How do you grip the edge of a β-sheet? Its backbone groups need hydrogen-bond partners, the greasy side chains beside it need cover, and the surrounding charges need either water or an opposite charge. That is the problem posed by this site on a single-stranded DNA-binding protein from the Terrabacteria group. All the structures and binding effects described here come from computation, and none has been measured.

Target sequence: MNKVILIGRTTKDIELKGDETKVANFTLAVIRNVNKEVTDFIPCVAFNHKAEILEKYVKKGNKVAIQGNIQISKYEKDGKTEYNTQVVVDEVFLQ

Starting minibinder, 77 residues: SSSEEVLRLFLELMFKYADDDDMLAFAIDTDDDEFTAEELREMLKYVEDLAKKNPDNEELKNFIKILKEMIEEAENS

Predicted complex (target, then binder):
């Protein structure tokens, strides 16, 4: 089981992209429980209905909860292999 | 699965009852869809801390009981 749960705040308003497949890329700011001076910025992606909910209801600085999974993407940039880690949203929870 | 239901309930309770500054990053990596005793204890620590701030909350008390029973089962298997 590859599962992540996050409770944090969005760093900006969410932009919906794509045509047939809707995509929302966003970052959650998560203050560390044991050291509140440190904030982790966790890149997230949501698709289709989940992306639409986020764009419609979530404004910059809103607190959200997500359940997702960690995915690592590999791509080429300037002839080099690069790795990108992000949380893919499975479920969204709003207050 | 029951593990997914427990994880969802954990997230919902943390989100519902935590203070504005209480945030969460919790990751689970298991091949057989069962929590380890260590993972259950980590969840229990979060919920117990929240229950201290909300001493009359029956939902938190009930979930603590469930987690303790699951820990006992995981250690005795």
């Amino acid at each position: 089981m590859n599962k992540v749960i996050l409770i944090g705040r969005t760093t900006k308003d969410i932009e919906l992209k794509g045509d047939e497949t809707k995509v929302a890329n966003f970052t959650l700011a998560v203050i560390r429980n044991v050291n509140k001076e440190v904030t982790d910025f966790i890149p997230c992606v949501a698709f289709n209905h989940k992306a639409e909910i986020l764009e419609k209801y979530v404004k910059k600085g809103n607190k959200v909860a997500i359940q997702g999974n960690i995915q690592i993407s590999k791509y080429e940039k300037d002839g080099k292999t690069e790795y990108n880690t992000q949380v893919v949203v499975d479920e969204v929870f709003l207050q | 699965s029951s593990s997914e239901e427990v994880l969802r309930l954990f997230l919902e309770l943390m989100f519902k009852y935590a203070d504005d500054d209480d945030m969460l990053a919790f990751a689970i990596d298991t091949d057989d869809d069962e929590f380890t005793a260590e993972e259950l204890r980590e969840m229990l620590k979060y919920v117990e801390d929240l229950a201290k701030k909300n001493p009359d909350n029956e939902e938190l008390k009930n979930f603590i009981k469930i987690l303790k029973e699951m820990i006992e089962e995981a250690e005795n298997s």

The binder pairs a strand with the target's first strand and lays a helix across the sheet, with an acidic loop connecting helix and strand. Each mutant is built on the best design so far, called the template, and compared with it. Mutations are always in the binder, and target residues are identified as such.

## Mutant 1: Loop and strand

Asp22 forms a salt bridge with target Lys36 and a backbone hydrogen bond to target Lys63, while Thr30 pairs backbones with target Met1 and rests against it. What does Asp22Ser + Thr30Val do?

Result: The pair is predicted to weaken binding greatly. No reliable bound arrangement emerges, and neither mutation can be singled out.

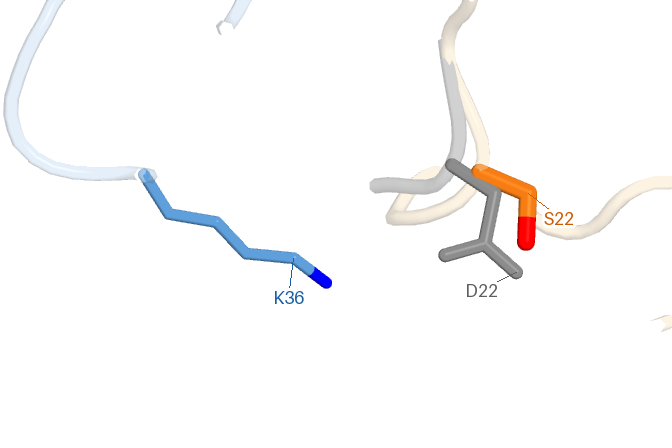
Asp22Ser near target Lys36, with the old side chain in gray, the new one in orange and the target in blue. Dashes in these pictures mark polar contacts in a single prediction; the discussion ignores those that don't recur across predictions.

## Mutant 2: Two salt bridges

Arg8 pairs with target Glu91, and Asp20 with target Arg9. How does Arg8Trp + Asp20Lys fare?

Result: It brings a large predicted loss, with no trustworthy placement of the binder. Lys20 may repel target Arg9, though the bulky tryptophan could also contribute.

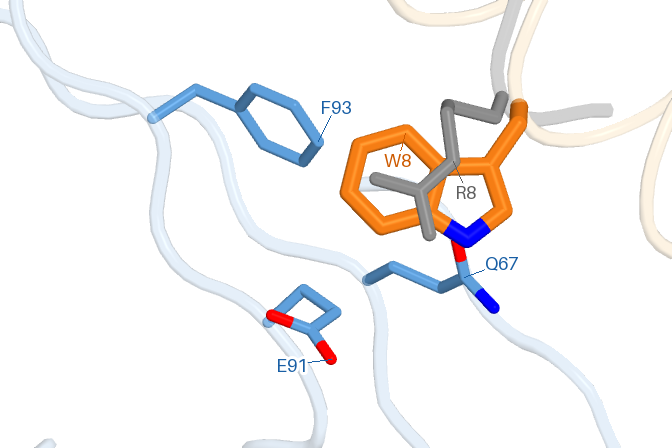
Arg8Trp with target Gln67, Glu91 and Phe93.

## Mutant 3: A charge and an isomer

Ala18 grazes target Lys63. Leu24 nestles against target Ile5 and Ile7, pairing backbones with the latter. What follows from Ala18Arg + Leu24Ile?

Result: This is a far poorer predicted binder, and its position is uncertain. Branching nearer the backbone may spoil the fit at 24, or Arg18 may sit badly beside the target's lysine.

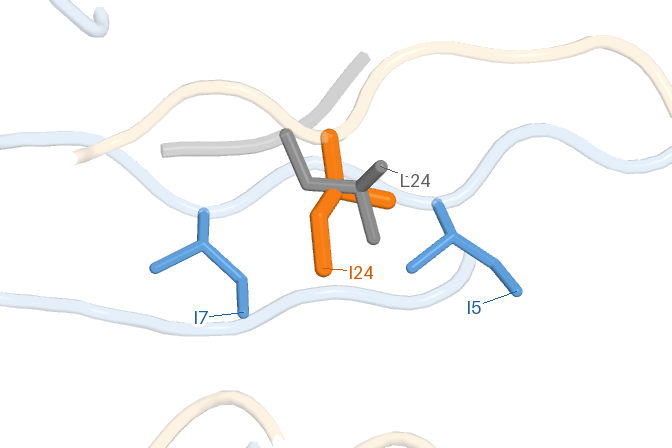
Leu24Ile beside target Ile5 and Ile7.

## Mutant 4: Polar helix positions

Glu4 brushes target Lys3, and Arg8 bridges to target Glu91. What about Glu4Asp + Arg8Gln?

Result: The combination is computed to be strongly unfavorable, leaving no dependable contacts to inspect. Aspartate's low helix propensity is one possible cause.

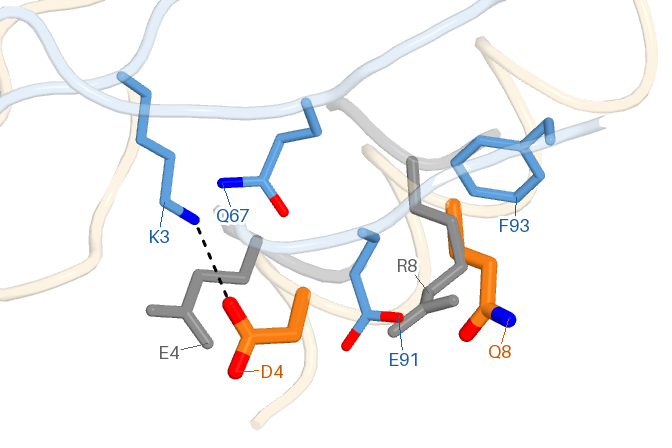
Glu4Asp + Arg8Gln with target Lys3, Gln67, Glu91 and Phe93.

## Mutant 5: Proline at 21

In the loop, Asp21 makes a backbone hydrogen bond to target Lys36. How does the interface respond to Asp21Pro?

Result: This mutation alone is predicted to be severely deleterious, and the complex cannot be modelled with confidence. Proline removes a charge and a backbone NH while restricting the loop's shape, and any of these could matter.

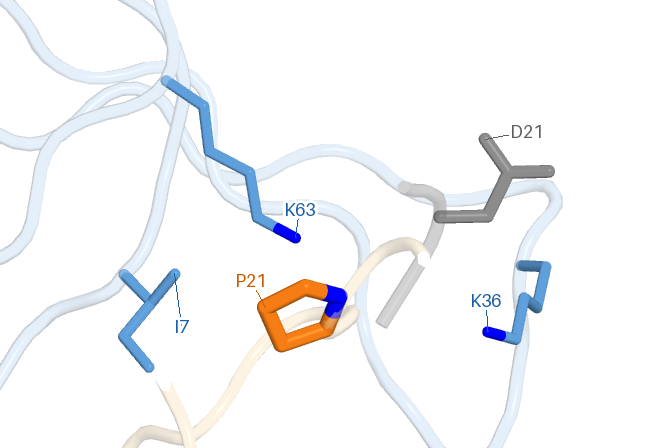
Asp21Pro laid onto the template's pose, with target Ile7, Lys36 and Lys63.

## Mutant 6: Moving a ring

Leu24 and Phe26 both cover target Ile5, and their backbones pair with target Ile7 and Ile5, respectively. What happens with Leu24Phe + Phe26Val?

Result: Predicted binding weakens sharply, with no clear docking geometry. Both positions stay hydrophobic, which suggests that shape matters as well as greasiness.

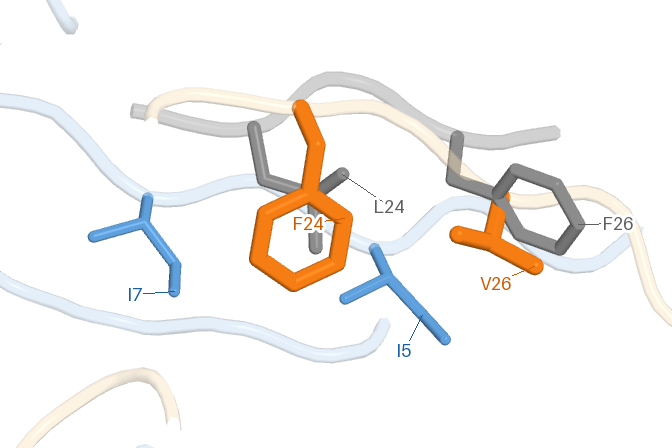
Leu24Phe + Phe26Val beside target Ile5 and Ile7.

## Mutant 7: The helix face

Leu7 lies against target Lys3 and Ile5, and Phe10 meets the same isoleucine. What is the effect of Leu7His + Phe10Gln?

Result: The predicted loss is large, and the binding mode is unresolved. Polar groups probably make poor cover for an isoleucine, which cannot replace their hydrogen bonds to water.

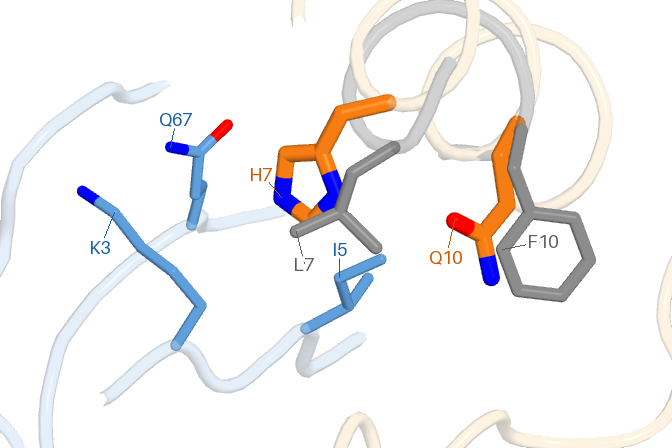
Leu7His + Phe10Gln with target Lys3, Ile5 and Gln67.

## Mutant 8: Two aspartates

Asp22 engages target Lys36 by charge and target Lys63 by a backbone hydrogen bond, while Asp29 skims target Met1. Where does Asp22Glu + Asp29Asn lead?

Result: It is predicted to strengthen binding and becomes the template. Glu22 keeps the backbone bond, and Asn29 lightly touches target Met1 and Asn2. Asp21 takes over the salt bridge to target Lys36 in place of its own backbone bond, and Glu4 settles against target Lys3. This rearrangement may explain the gain, but the two mutations cannot be separated.

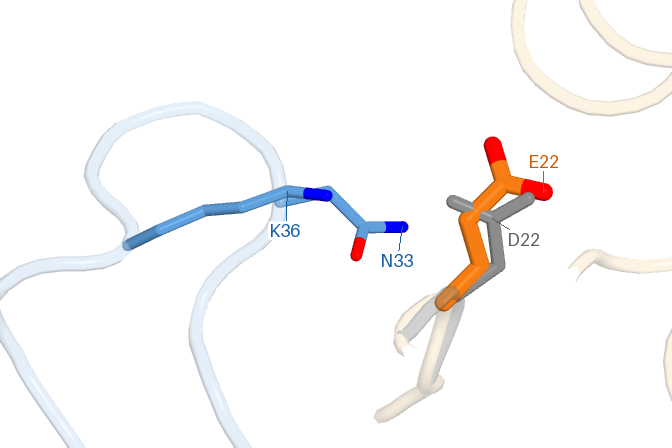
Asp22Glu near target Asn33 and Lys36.

## Mutant 9: Smaller side chains

Leu24 covers target Ile5 and Ile7, and Asp33 leans on target Met1. What does trimming them with Leu24Gly + Asp33Ala do?

Result: The change is computed to be highly unfavorable, yielding no credible complex. Glycine plausibly removes packing and loosens the strand, although Asp33Ala may share the blame.

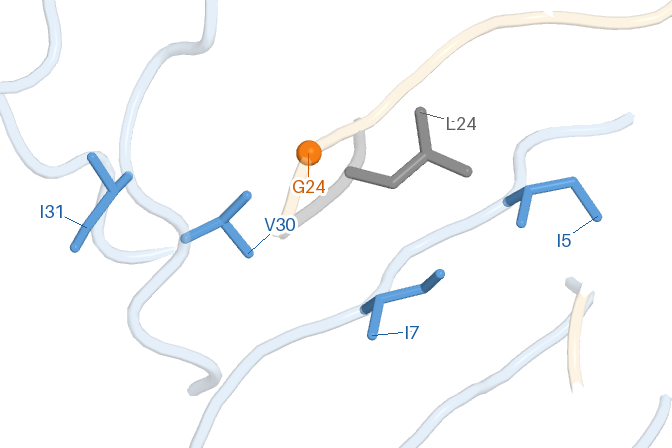
Leu24Gly with target Ile5, Ile7, Val30 and Ile31.

## Mutant 10: Tyrosine at 7

Leu7 contacts target Lys3 and Ile5 from the helix. How does Leu7Tyr compare?

Result: It is a much poorer predicted binder with no well-defined placement. The rigid ring and its hydroxyl may not fit the space that leucine occupies.

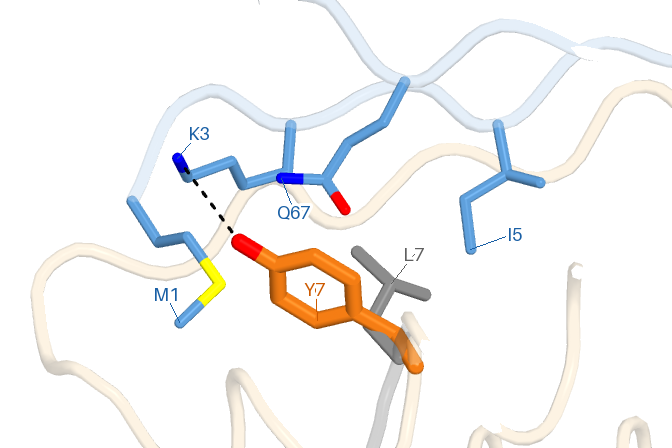
Leu7Tyr with target Met1, Lys3, Ile5 and Gln67.

## Mutant 11: Histidine at 24

Leu24, against target Ile5 and Ile7, has so far changed only alongside other residues. What does Leu24His do alone?

Result: It is predicted to weaken binding drastically, and no convincing bound structure remains. Together with the earlier variants, this suggests a preference for leucine's nonpolar surface and particular shape.

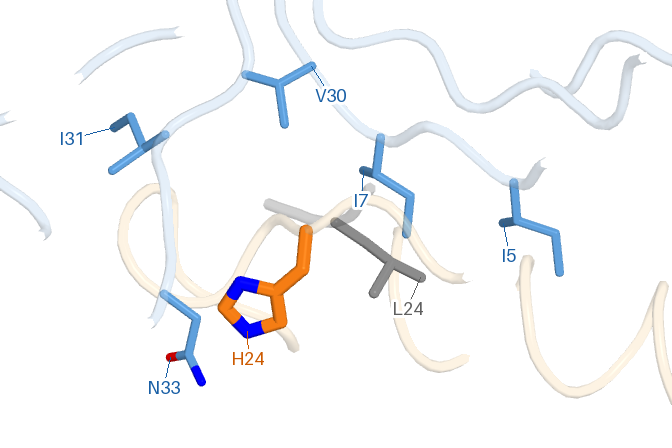
Leu24His with target Ile5, Ile7, Val30, Ile31 and Asn33.

## Mutant 12: Threonine at 8

In the template, Arg8 bridges to target Glu91 and lies against target Phe93. What comes of Arg8Thr?

Result: This is a predicted gain, and it is carried forward. Thr8 gives up both contacts and hydrogen-bonds to target Gln67. A short side chain may be cheaper to immobilize than arginine. The lost bridge alone is therefore unlikely to explain mutants 2 and 4.

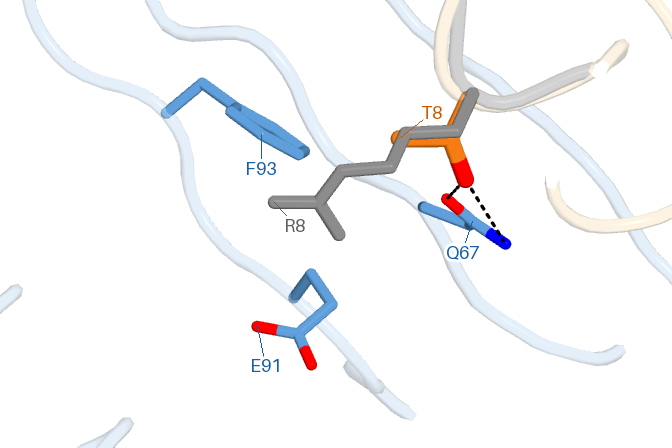
Arg8Thr with target Gln67, Glu91 and Phe93.

## Mutant 13: Aspartate at 28

Ile28 rests on target Met1 and pairs backbones with target Lys3. How does Ile28Asp fare near that lysine?

Result: It is predicted to be strongly deleterious. Asp28 keeps both contacts, while Glu4 loses a salt bridge to target Lys3 and Ala27 loses its packing against target Val4. Those losses need not be the cause, since aspartate is a poor strand former and costly to shield from water.

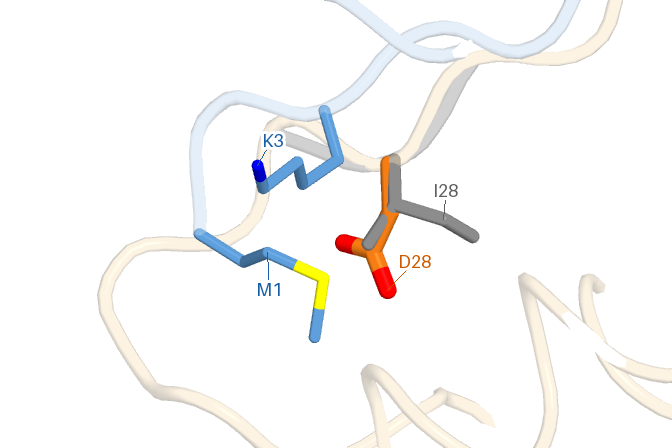
Ile28Asp beside target Met1 and Lys3.

## Mutant 14: Leucine at 35

Phe35 sits in a loop and has no lasting contact with the target. Does Phe35Leu matter?

Result: It is computed to be favorable and joins the template. Leu35 just reaches target Met1, too lightly to explain the gain. The two contacts lost in mutant 13 disappear here too, so that mutant's trouble more likely lies in the aspartate itself.

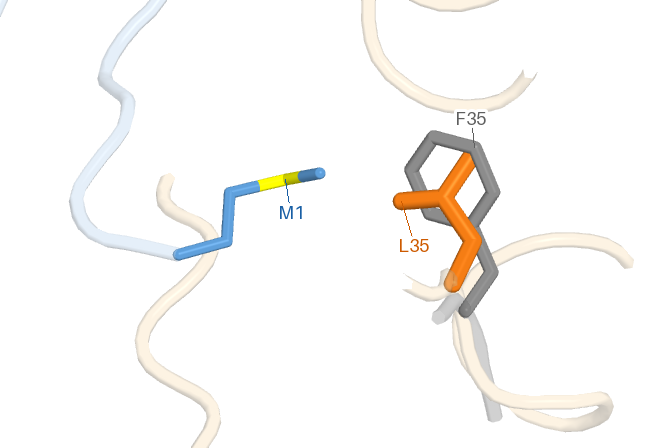
Phe35Leu near target Met1.

## Mutant 15: Two loop acids

Glu22 has a backbone hydrogen bond to target Lys63, and Asp31 grazes target Met1. What does Glu22Ile + Asp31Glu bring?

Result: It brings a predicted loss, so the template stays. Both contacts persist, and binder Tyr46 adds a hydrogen bond to target Asn33. The contacts do not explain the outcome, though removing an acid near the target's lysines may play a part.

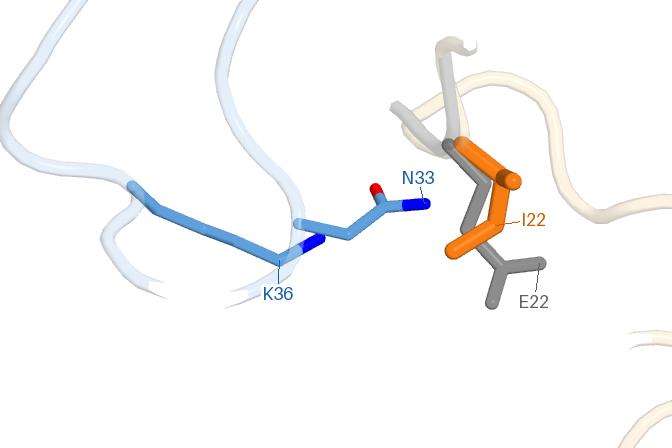
Glu22Ile near target Asn33 and Lys36.

## Mutant 16: The strand's end

Ile28 touches target Met1 and pairs with the backbone of target Lys3, while Thr30 pairs with that of target Met1. What about Ile28Val + Thr30Glu?

Result: This better predicted binder becomes the template, with those contacts intact. Valine preserves a nonpolar, strand-friendly side chain, and glutamate may complement positive charge near the target's amino terminus. Either could be responsible.

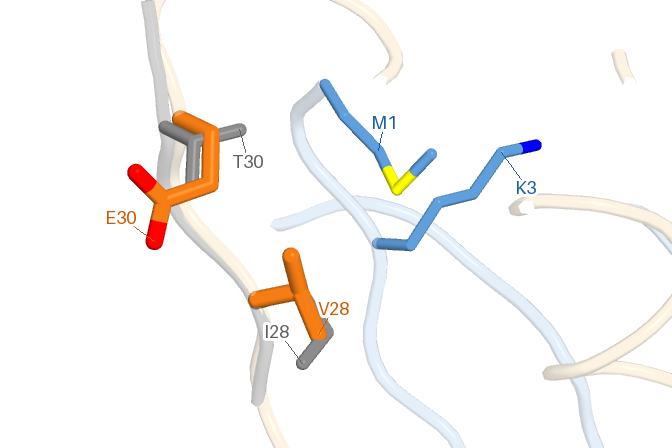
Ile28Val + Thr30Glu beside target Met1 and Lys3.

## Mutant 17: Proline at 31

Just past the strand, Asp31 makes only glancing contact with target Met1. What is the effect of Asp31Pro?

Result: It is predicted to be neutral and is not kept. Pro31 makes the same faint contact, suggesting that this position asks little of its side chain.

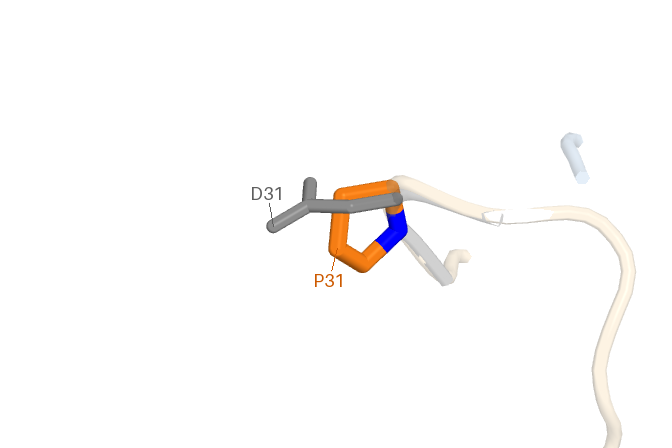
Asp31Pro, with no target residue close enough to be drawn.

## Mutant 18: Aspartate at 23

Met23 spreads across target Ile7, Gly8, Arg9, Val30 and Ile31 and makes a backbone hydrogen bond to target Asn33. Asp31 still skims target Met1. How does Met23Asp + Asp31Pro do?

Result: Predicted binding is about the same, and the template stands. Asp23 retains packing against target Ile7, Val30 and Ile31 and hydrogen-bonds to the backbone of the last, perhaps offsetting the contacts it loses. Pro31 stays peripheral.

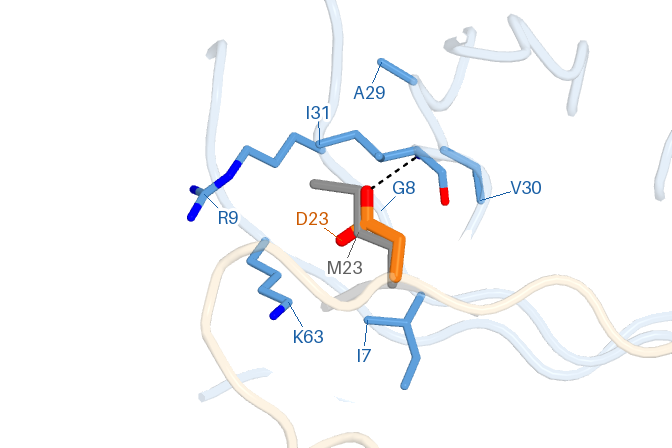
Met23Asp among target residues including Ile7, Gly8, Arg9, Val30 and Ile31.

## Mutant 19: Methionine at 18

Ala18 now has no consistent target contact, and Asp31 only brushes target Met1. What does Ala18Met + Asp31Pro change?

Result: The pair is computed to be roughly neutral and is not adopted. Met18 grazes target Ile7 and Pro31 grazes target Met1, probably burying too little surface to matter.

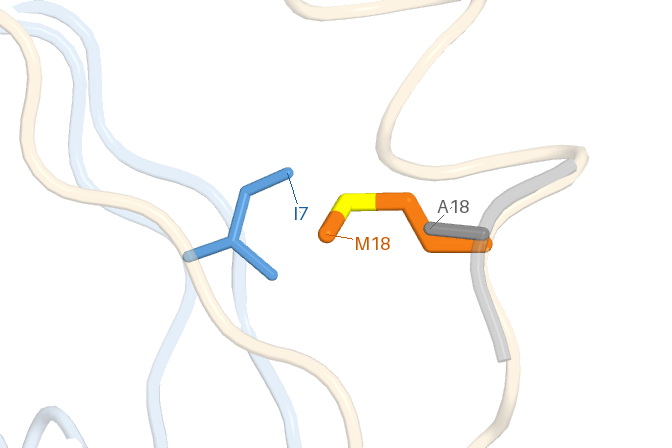
Ala18Met near target Ile7.

## What this target wants

The best design carries Arg8Thr + Asp22Glu + Ile28Val + Asp29Asn + Thr30Glu + Phe35Leu. It is a far better predicted binder than the starting design, and its interface is modelled with confidence.

Final sequence: SSSEEVLTLFLELMFKYADDDEMLAFAVNEDDDELTAEELREMLKYVEDLAKKNPDNEELKNFIKILKEMIEEAENS

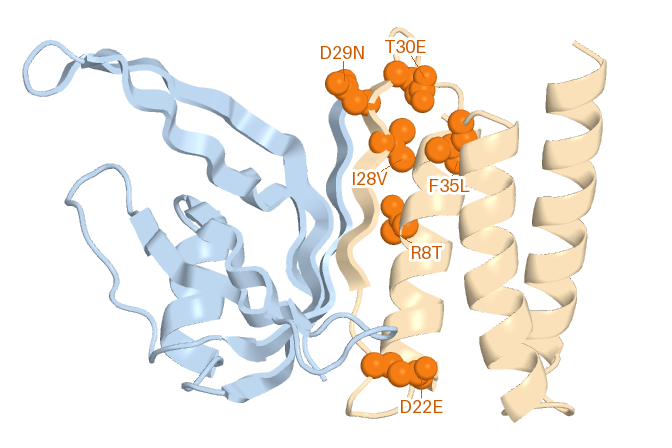
The final complex, with the target in pale blue, the binder in pale orange and side chains that differ from the start as orange spheres.

The predictions favor a binder strand whose backbone, at positions 24, 26, 28 and 30, pairs with target Ile7, Ile5, Lys3 and Met1. Along it, they favor leucine at 24 and a nonpolar, β-branched residue at 28. The best design retains Phe26, and has Asn29 and Glu30, each of which arrives with a second mutation. Beyond the strand, leucine is preferred to phenylalanine at 35.

On the helix, Leu7, Phe10, Leu11 and Phe15 provide hydrophobic cover for the target's sheet. The last two are never mutated, so their importance is inferred from modelled contacts alone. Position 8 does best as threonine, within hydrogen-bonding reach of target Gln67. The favored loop stays acidic at 20 to 22, facing target Arg9, Lys36 and Lys63, while positions 18, 23 and 31 appear to tolerate some change.

The predictions argue most directly against tyrosine at 7, proline at 21, histidine at 24 and aspartate at 28. The double mutants also caution against polar residues on the helix's hydrophobic face and positive charge in the acidic loop.